# Minibinder replacements against GTP-dependent dephospho-CoA kinase

The target was GTP-dependent dephospho-CoA kinase from Nitrososphaerota.

Target sequence: MRRWPYGRRLCFSEDLKEELRKPLGVLYVGDVTSSSRQAVEAILARGAEPVVTVGDVTTSSFIKQDLKPKTAIVDYRFERVDFRERVDFSGYRVVRIRNPAGCISPEAAEAVFSAVRDEGSVVLVVEGEEDLLALPAILACGDGGAVAYGQPKTGCVVVFVDGAARGRVVDILRRAGFT

Starting binder: MSLAYIKKLLKNKEARKLYLELDEKVQKMIKRKKERGEFKSLKDLEREYQKARRKKLKQFVKEAEKLQ

Structure prediction before any mutation:
């Protein structure tokens, strides 16, 4: 998929949000450190490129374990001094975007596509909610990419991107479009 | 075993294939048990997962060292 195909925001019903609580990829079970270590090992074993992280905790844990994502998608509050001092974003271009809660805006989704395909490393700082932006990240990756995000209280999910993974995301987005 | 050591072993292409094969076996085993209800509780299923993962990681290191 070359561009984000939706010209208006897609808002997710509670039923569809519940469906999205199921892992979109491989679930690595454990606390933050253990689950992210498992995810990092699997990504390295796959030779996955690009690597995209979604969420403050997942991003910081990957970087602390010496895997700098090509693209990081983080909460606006991630810029607080106490978080930034723990995470080395040297060499990253910082891009700020807005994304309303429970929805995917076309502007945010296009920023994700641009970041994933940028020549350099980009951190997207999201005002609003960033977690649904895992969906445009999966679509923006070519075959062999990886999108990682946290599963609350459970572990870390890694989507190893292929046609089937992108197809599942397209189906989810079509369902969100029928509101 | 440390993540740095695992990363060193994963520089070898055959070791990467081995890691993925072992990881897939663990993932398939847990998925099958979950689908068939072959567990006493979700906490016990998580414990089985972690035990299987530790066993597979030990096997990975032992065999991957021979590939270096």
């Amino acid at each position: 998929m070359r561009r984000w195909p939706y010209g208006r925001r897609l808002c997710f019903s509670e039923d569809l949000k519940e469906e999205l609580r199921k892992p979109l990829g491989v679930l690595y079970v454990g606390d933050v450190t253990s689950s992210s270590r498992q995810a990092v090992e699997a990504i390295l074993a796959r030779g996955a490129e690009p690597v995209v992280t979604v969420g403050d905790v997942t991003t910081s844990s990957f970087i602390k374990q010496d895997l700098k994502p090509k693209t990081a998608i983080v909460d606006y509050r991630f810029e607080r001094v106490d978080f930034r001092e723990r995470v080395d974003f040297s060499g990253y271009r910082v891009v700020r975007i807005r994304n309303p809660a429970g929805c995917i805006s076309p502007e945010a989704a296009e920023a994700v596509f641009s970041a994933v395909r940028d020549e350099g490393s980009v951190v997207l700082v999201v005002e609003g909610e960033e977690d649904l932006l895992a969906l445009p990240a999966i679509l923006a990756c070519g075959d062999g990419g990886a999108v990682a995000y946290g599963q609350p209280k459970t572990g870390c999910v890694v989507v190893f991107v292929d046609g089937a993974a992108r197809g599942r995301v397209v189906d989810i987005l079509r369902r969100a479009g029928f509101t | 075993m440390s993540l740095a050591y695992i990363k060193k072993l994963l520089k070898n292409k055959e070791a990467r294939k081995l890691y993925l094969e072992l990881d897939e076996k663990v993932q398939k085993m847990i998925k099958r048990k979950k689908e068939r209800g072959e567990f006493k509780s979700l906490k016990d299923l998580e414990r089985e997962y972690q035990k299987a993962r530790r066993k597979k990681l030990k096997q990975f290191v032992k065999e991957a060292e021979k590939l270096q």

All structures and binding outcomes described here were predicted by computation, not measured.

Mutant 1. Under L10→V and Y19→F, the interface was predicted to become much weaker than in the starting design, the first baseline. The binder's L10, in helix 1, had rested against target A45. Its Y19, in helix 2, had lain against target E41, A42 and A45 and hydrogen-bonded to E41. Valine has a shorter reach and phenylalanine lacks the hydroxyl, so either change could have hurt, but the mutant could not be placed reliably enough to inspect its contacts.

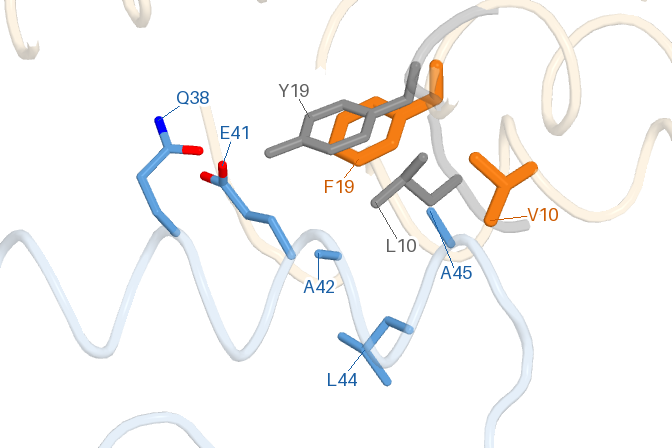
Y19→F and L10→V near target E41, A42 and A45, with old side chains in gray, new ones in orange and target residues in blue. Dashes in these pictures mark polar contacts in a single prediction; some don't hold up in repeat predictions, and the text doesn't count them.

Mutant 2. With Y19→Q and D23→L, the modelled complex seemed far more loosely bound. Glutamine removed the ring that had covered target E41, A42 and A45, and leucine could not reproduce the hydrogen bond from binder D23 to target Y28. The binding position was again uncertain. Both mutants so far had lost Y19, which suggested that the tyrosine mattered, although neither changed it alone.

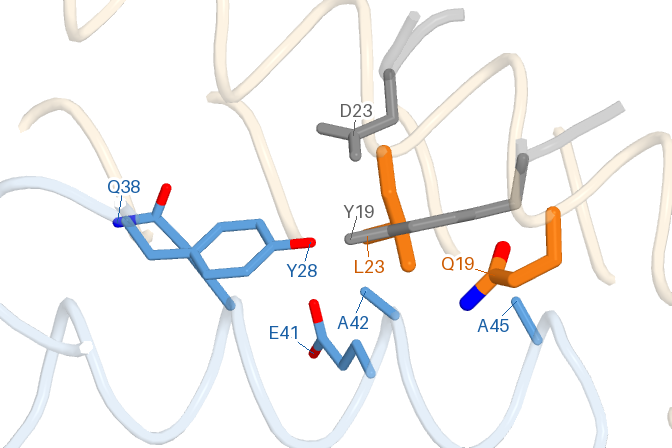
Y19→Q and D23→L near target Y28, E41, A42 and A45.

Mutant 3. The predicted grip of the K7→Y, E46→N variant loosened sharply. In helix 1, the binder's K7 had touched target L44 and hydrogen-bonded to the backbone of Q65 and D66. Tyrosine spread over target V40, E41 and L44 and kept the Q65 bond, but lost the one to D66. In helix 3, the shorter N46 still touched target V29. Removing a positive charge near the acidic D66 may have been costly, though the effects of the two replacements could not be separated.

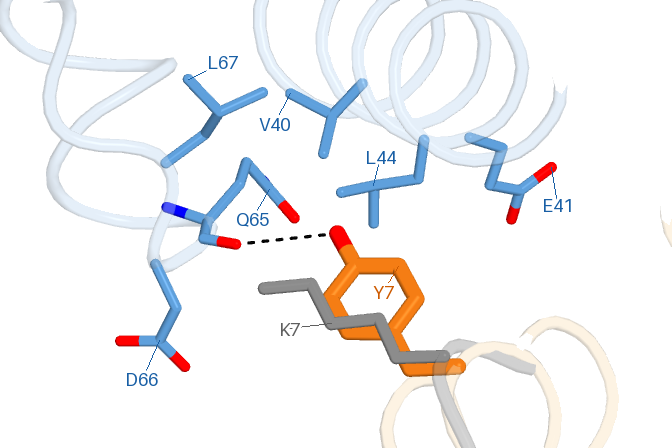
K7→Y beside target V40, E41, L44, Q65 and D66.

Mutant 4. Where Q27→M was made, the binder's computed affinity was essentially preserved. This helix 2 side chain moved from target V26 to Y28 on the same strand, apparently trading one contact for a comparable one. Elsewhere, binder R53 formed a salt bridge with target E41 but also approached the positively charged R37. The baseline stayed unchanged.

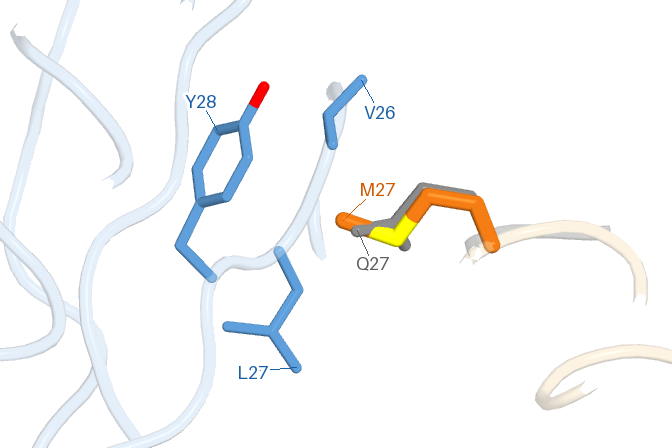
Q27→M beside target V26, L27 and Y28.

Mutant 5. Under R53→H, the interface was predicted to become stronger. Both arginine and histidine lay against target Q38, so the visible gains were elsewhere in helix 3: binder L45 reached target V29, Y49 met target Y28, and Q50 hydrogen-bonded to target S34. A compact, mostly neutral side chain may have let the helix settle better than a long cation near the target's R37. This single replacement was carried into the baseline.

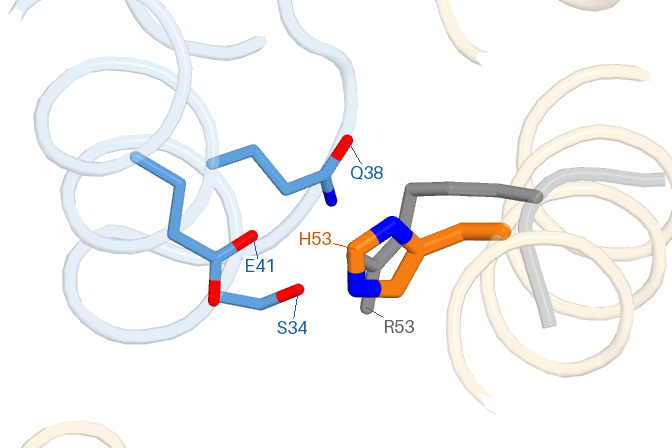
R53→H among target S34, Q38 and E41.

Mutant 6. With L10→M and L57→Y, the complex seemed about as tightly bound in the prediction as the baseline. Methionine extended the contact at position 10 from target A45 to E41 and L44. In helix 3, tyrosine leaned on and hydrogen-bonded to target E41, which leucine had only grazed. Binder H53 also bonded to target Q38, but Y19 left target A42 and Q50 lost its bond to S34. The gains and losses may have cancelled, and neither replacement was kept.

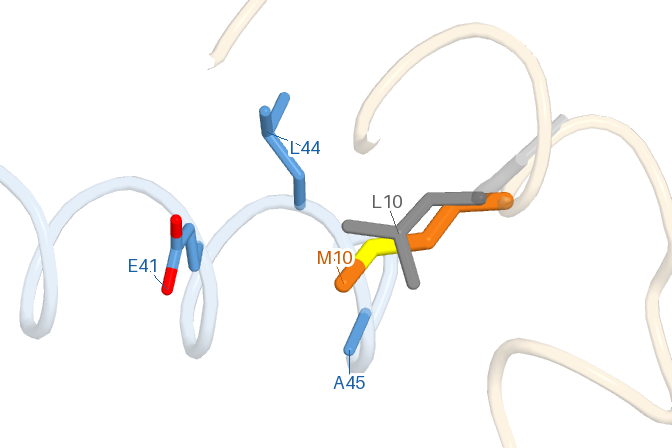
L10→M beside target E41, L44 and A45.

Mutant 7. The modelled grip of the Y49→R variant loosened greatly. The binder's Y49, in helix 3, had nestled against target Y28, V29 and Q38 while hydrogen-bonding to Q38. Arginine kept the hydrogen bond but none of the packing. Binder Q50 also lost its bond to the backbone of target V29, and K7 its salt bridge with target D66. As this was the only replacement, it pointed to the aromatic ring as an anchor for which a polar link could not substitute.

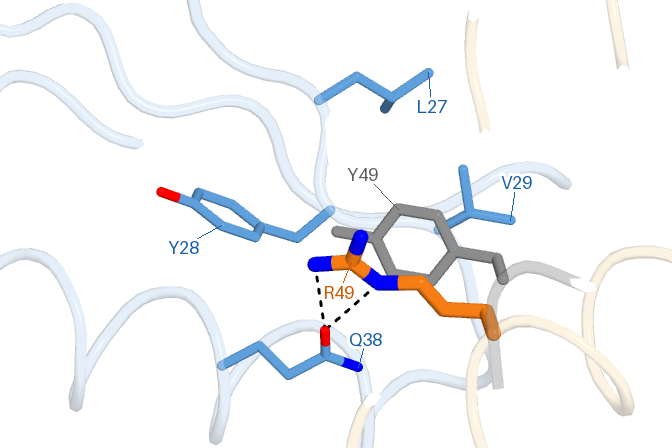
Y49→R among target Y28, V29 and Q38.

Mutant 8. Where Q27→Y and L45→I were made, predicted affinity fell steeply. The binder's Q27 had touched target V26 and its L45 target V29, and neither new side chain held a lasting contact. A rigid ring may have fitted position 27 less easily than flexible glutamine or methionine, while isoleucine, which branches close to the backbone, may have been poorly shaped to reach V29. Either could have caused the drop.

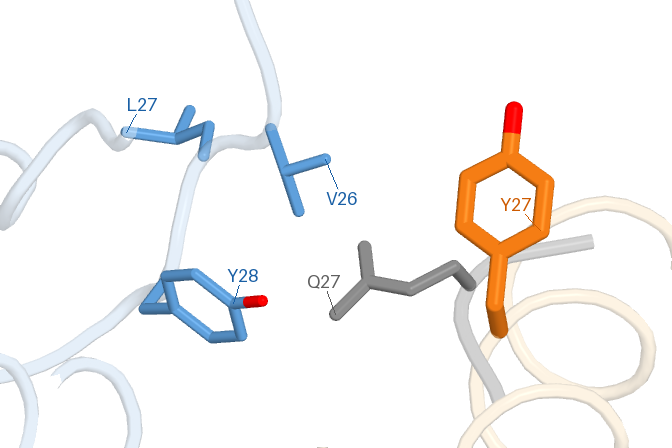
Q27→Y near target V26, L27 and Y28.

Mutant 9. Under L10→F and L45→Y, the computed interface became stronger. Phenylalanine covered target E41 and L44 as well as A45, and tyrosine took over leucine's contact with target V29. The gain came even though binder L3 and I6 drew away from target E41 and K7 lost its bond to the Q65 backbone. Larger rings may have filled both sites better, but methionine had reached the same residues in mutant 6 without a net gain, so reach alone was an incomplete explanation. Both replacements entered the baseline, with the credit unassigned.

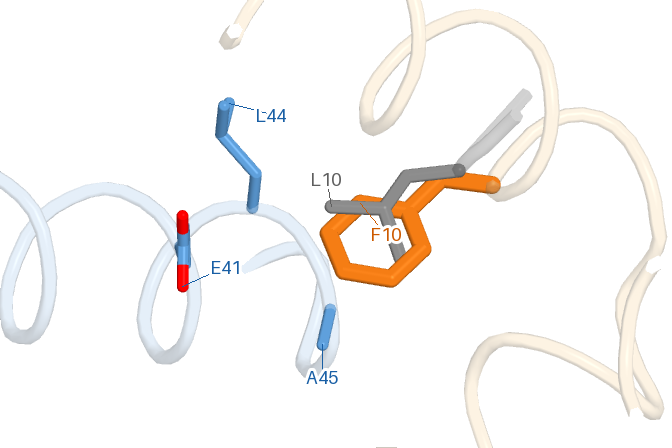
L10→F beside target E41, L44 and A45.

Mutant 10. With I6→R, the predicted complex seemed more loosely bound. The binder's I6, in helix 1, had only brushed target R37 and E41. Arginine formed a salt bridge with E41 but also brought its charge close to R37, which lost both its hydrogen bond to the backbone of binder M1 and its contact with L3. Repulsion and the disturbed N-terminus probably outweighed the new ion pair.

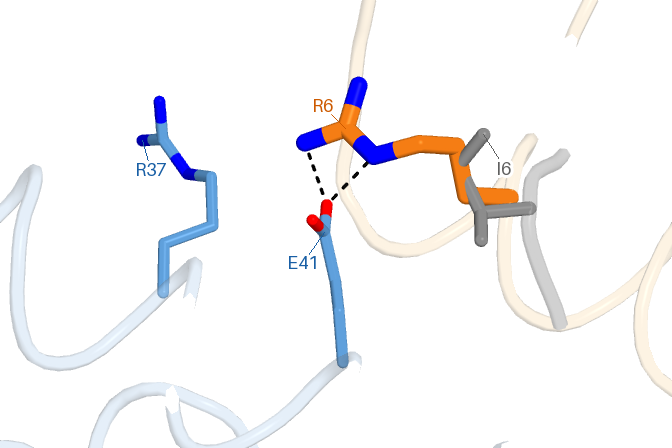
I6→R next to target R37 and E41.

Mutant 11. The grip of the M1→W, I6→N variant was predicted to loosen. Asparagine gained a hydrogen bond to target E41, but tryptophan, in the N-terminal loop, hardly met target R37 and lacked the backbone bond that M1 had made. Binder L3 shifted from R37 to E41. As in mutant 10, a new polar link to E41 coincided with lost contacts at R37, suggesting that the latter were worth more.

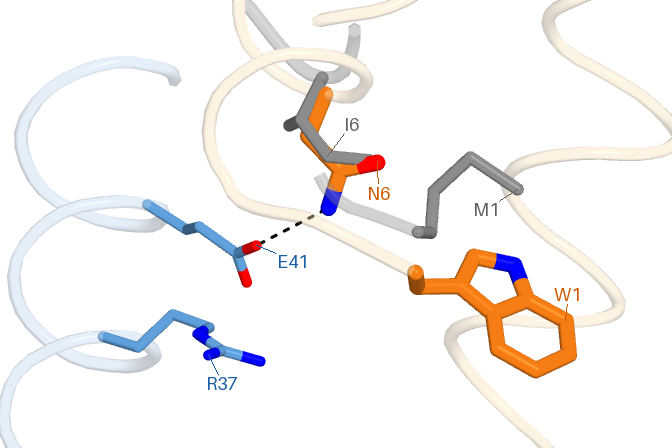
I6→N and M1→W near target R37 and E41.

Mutant 12. Where D23→M and E46→Q were made, modelled affinity climbed. Methionine gave up the aspartate's hydrogen bond to target Y28 and found no stable partner. Glutamine stayed against target V29 and added hydrogen bonds to the backbone of K153 and T154, plausibly because its amide can donate to carbonyls where a carboxylate cannot. Binder L42 also met target K153, Q27 bonded to the backbone of target L27, and Q50 bonded to target Q38. The contacts pointed to Q46 as the likelier contributor, though it was not isolated. Both replacements joined the baseline.

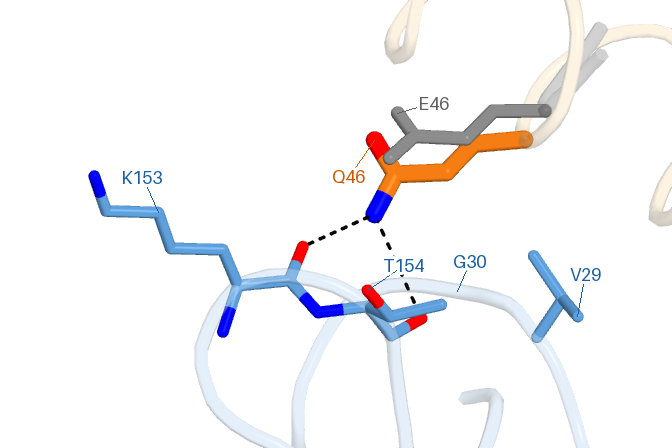
E46→Q beside target V29, K153 and T154.

Mutant 13. Under L20→M and Y45→F, the interface was predicted to weaken. Methionine in helix 2 touched target A45 and R46 as leucine had, and phenylalanine stayed on target V29, so the direct contacts did not explain the result. Binder L42 did lose target K153, and Q50 its bond to target Q38, perhaps reflecting a small shift of helix 3. The baseline kept L20 and Y45.

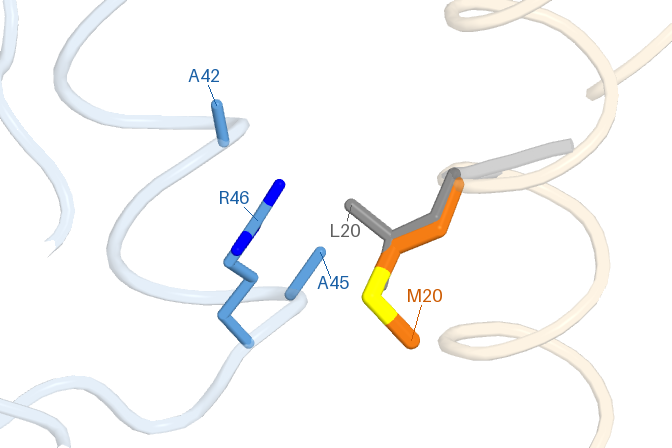
L20→M near target A42, A45 and R46.

Mutant 14. With L3→I and L57→M, the computed complex seemed about as tightly bound as before. Isoleucine in helix 1 kept the contact with target R37 and exchanged Q65 for L44, while methionine, like leucine, only skimmed target E41. New hydrogen bonds, from the backbone of binder S2 to target R37 and from K7 to the backbone of target D66, brought no clear benefit. These conservative replacements were not adopted.

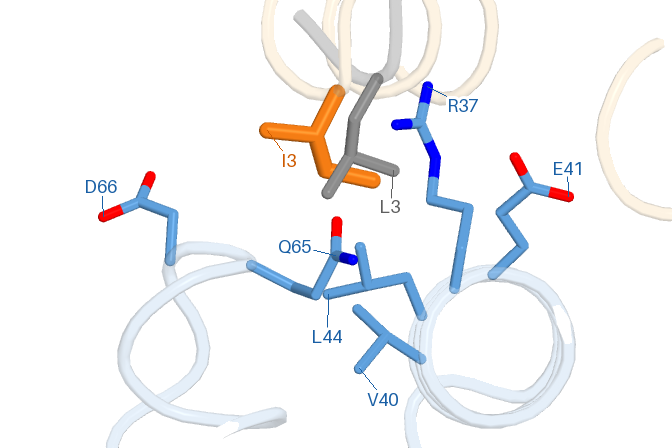
L3→I among target R37, L44 and Q65.

Mutant 15. The predicted grip of the L3→Y, Q46→L variant loosened drastically. Tyrosine added target V40 and E41 to the contacts with R37 and Q65, and hydrogen-bonded to the Q65 backbone. Leucine stayed on target V29 but could not bond to the backbone of K153 and T154. Binder L42 also left K153, and Q50 lost its bond to target Q38. Losing the glutamine's polar network was a plausible cause, although the bulkier residue at position 3 could also have contributed.

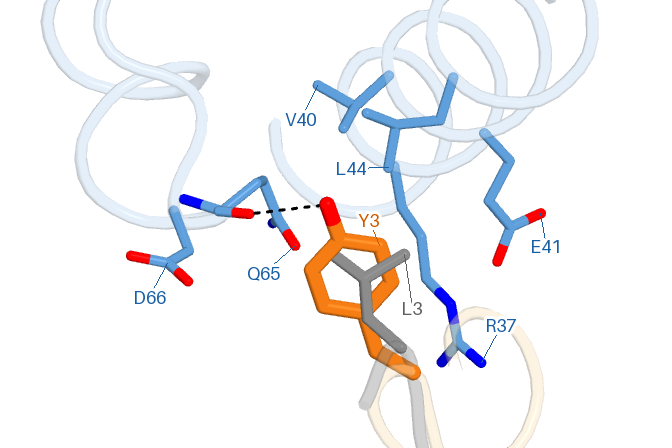
L3→Y among target R37, V40, E41 and Q65.

The best design overall was mutant 12, carrying L10→F, D23→M, L45→Y, E46→Q and R53→H. Its interface was modelled with confidence, and it was predicted to bind far better than the starting design.

Final binder: MSLAYIKKLFKNKEARKLYLELMEKVQKMIKRKKERGEFKSLKDYQREYQKAHRKKLKQFVKEAEKLQ

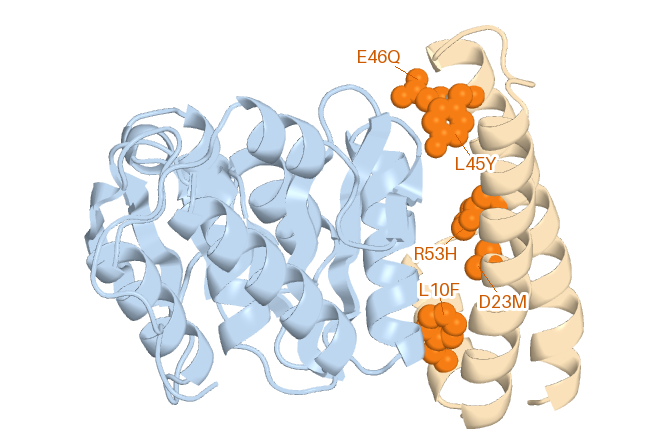
The whole final complex, with the target in pale blue, the binder in pale orange and side chains that differ from the start as orange spheres.

The predictions favored a binder that covered two neighbouring surfaces of this target. On the helix bearing target E41, L44 and A45, the preferred design placed an aromatic ring at binder position 10, leucine at 20, and tyrosine at 19 to combine packing with a hydrogen bond to E41. Beside these, it kept K7 paired with target D66, and the M1 backbone and an aliphatic residue at position 3 against target R37.

Around target Y28, V29 and Q38, the predictions favored tyrosine at binder position 49 and a compact histidine at 53, the two preferences supported by single replacements. The best design also had tyrosine at 45 and glutamines at 46 and 50, whose amides bonded to exposed target backbone. Position 27 accepted glutamine or methionine, position 57 appeared tolerant, and the bond from D23 to target Y28 was dispensable in the final context.

The predictions argued against removing the tyrosine at 49 and, less directly, the one at 19, against placing arginine near target R37, and against a shorter or nonpolar residue at 46. Extra contacts with target E41 gave no predicted gain when established contacts were lost along with them.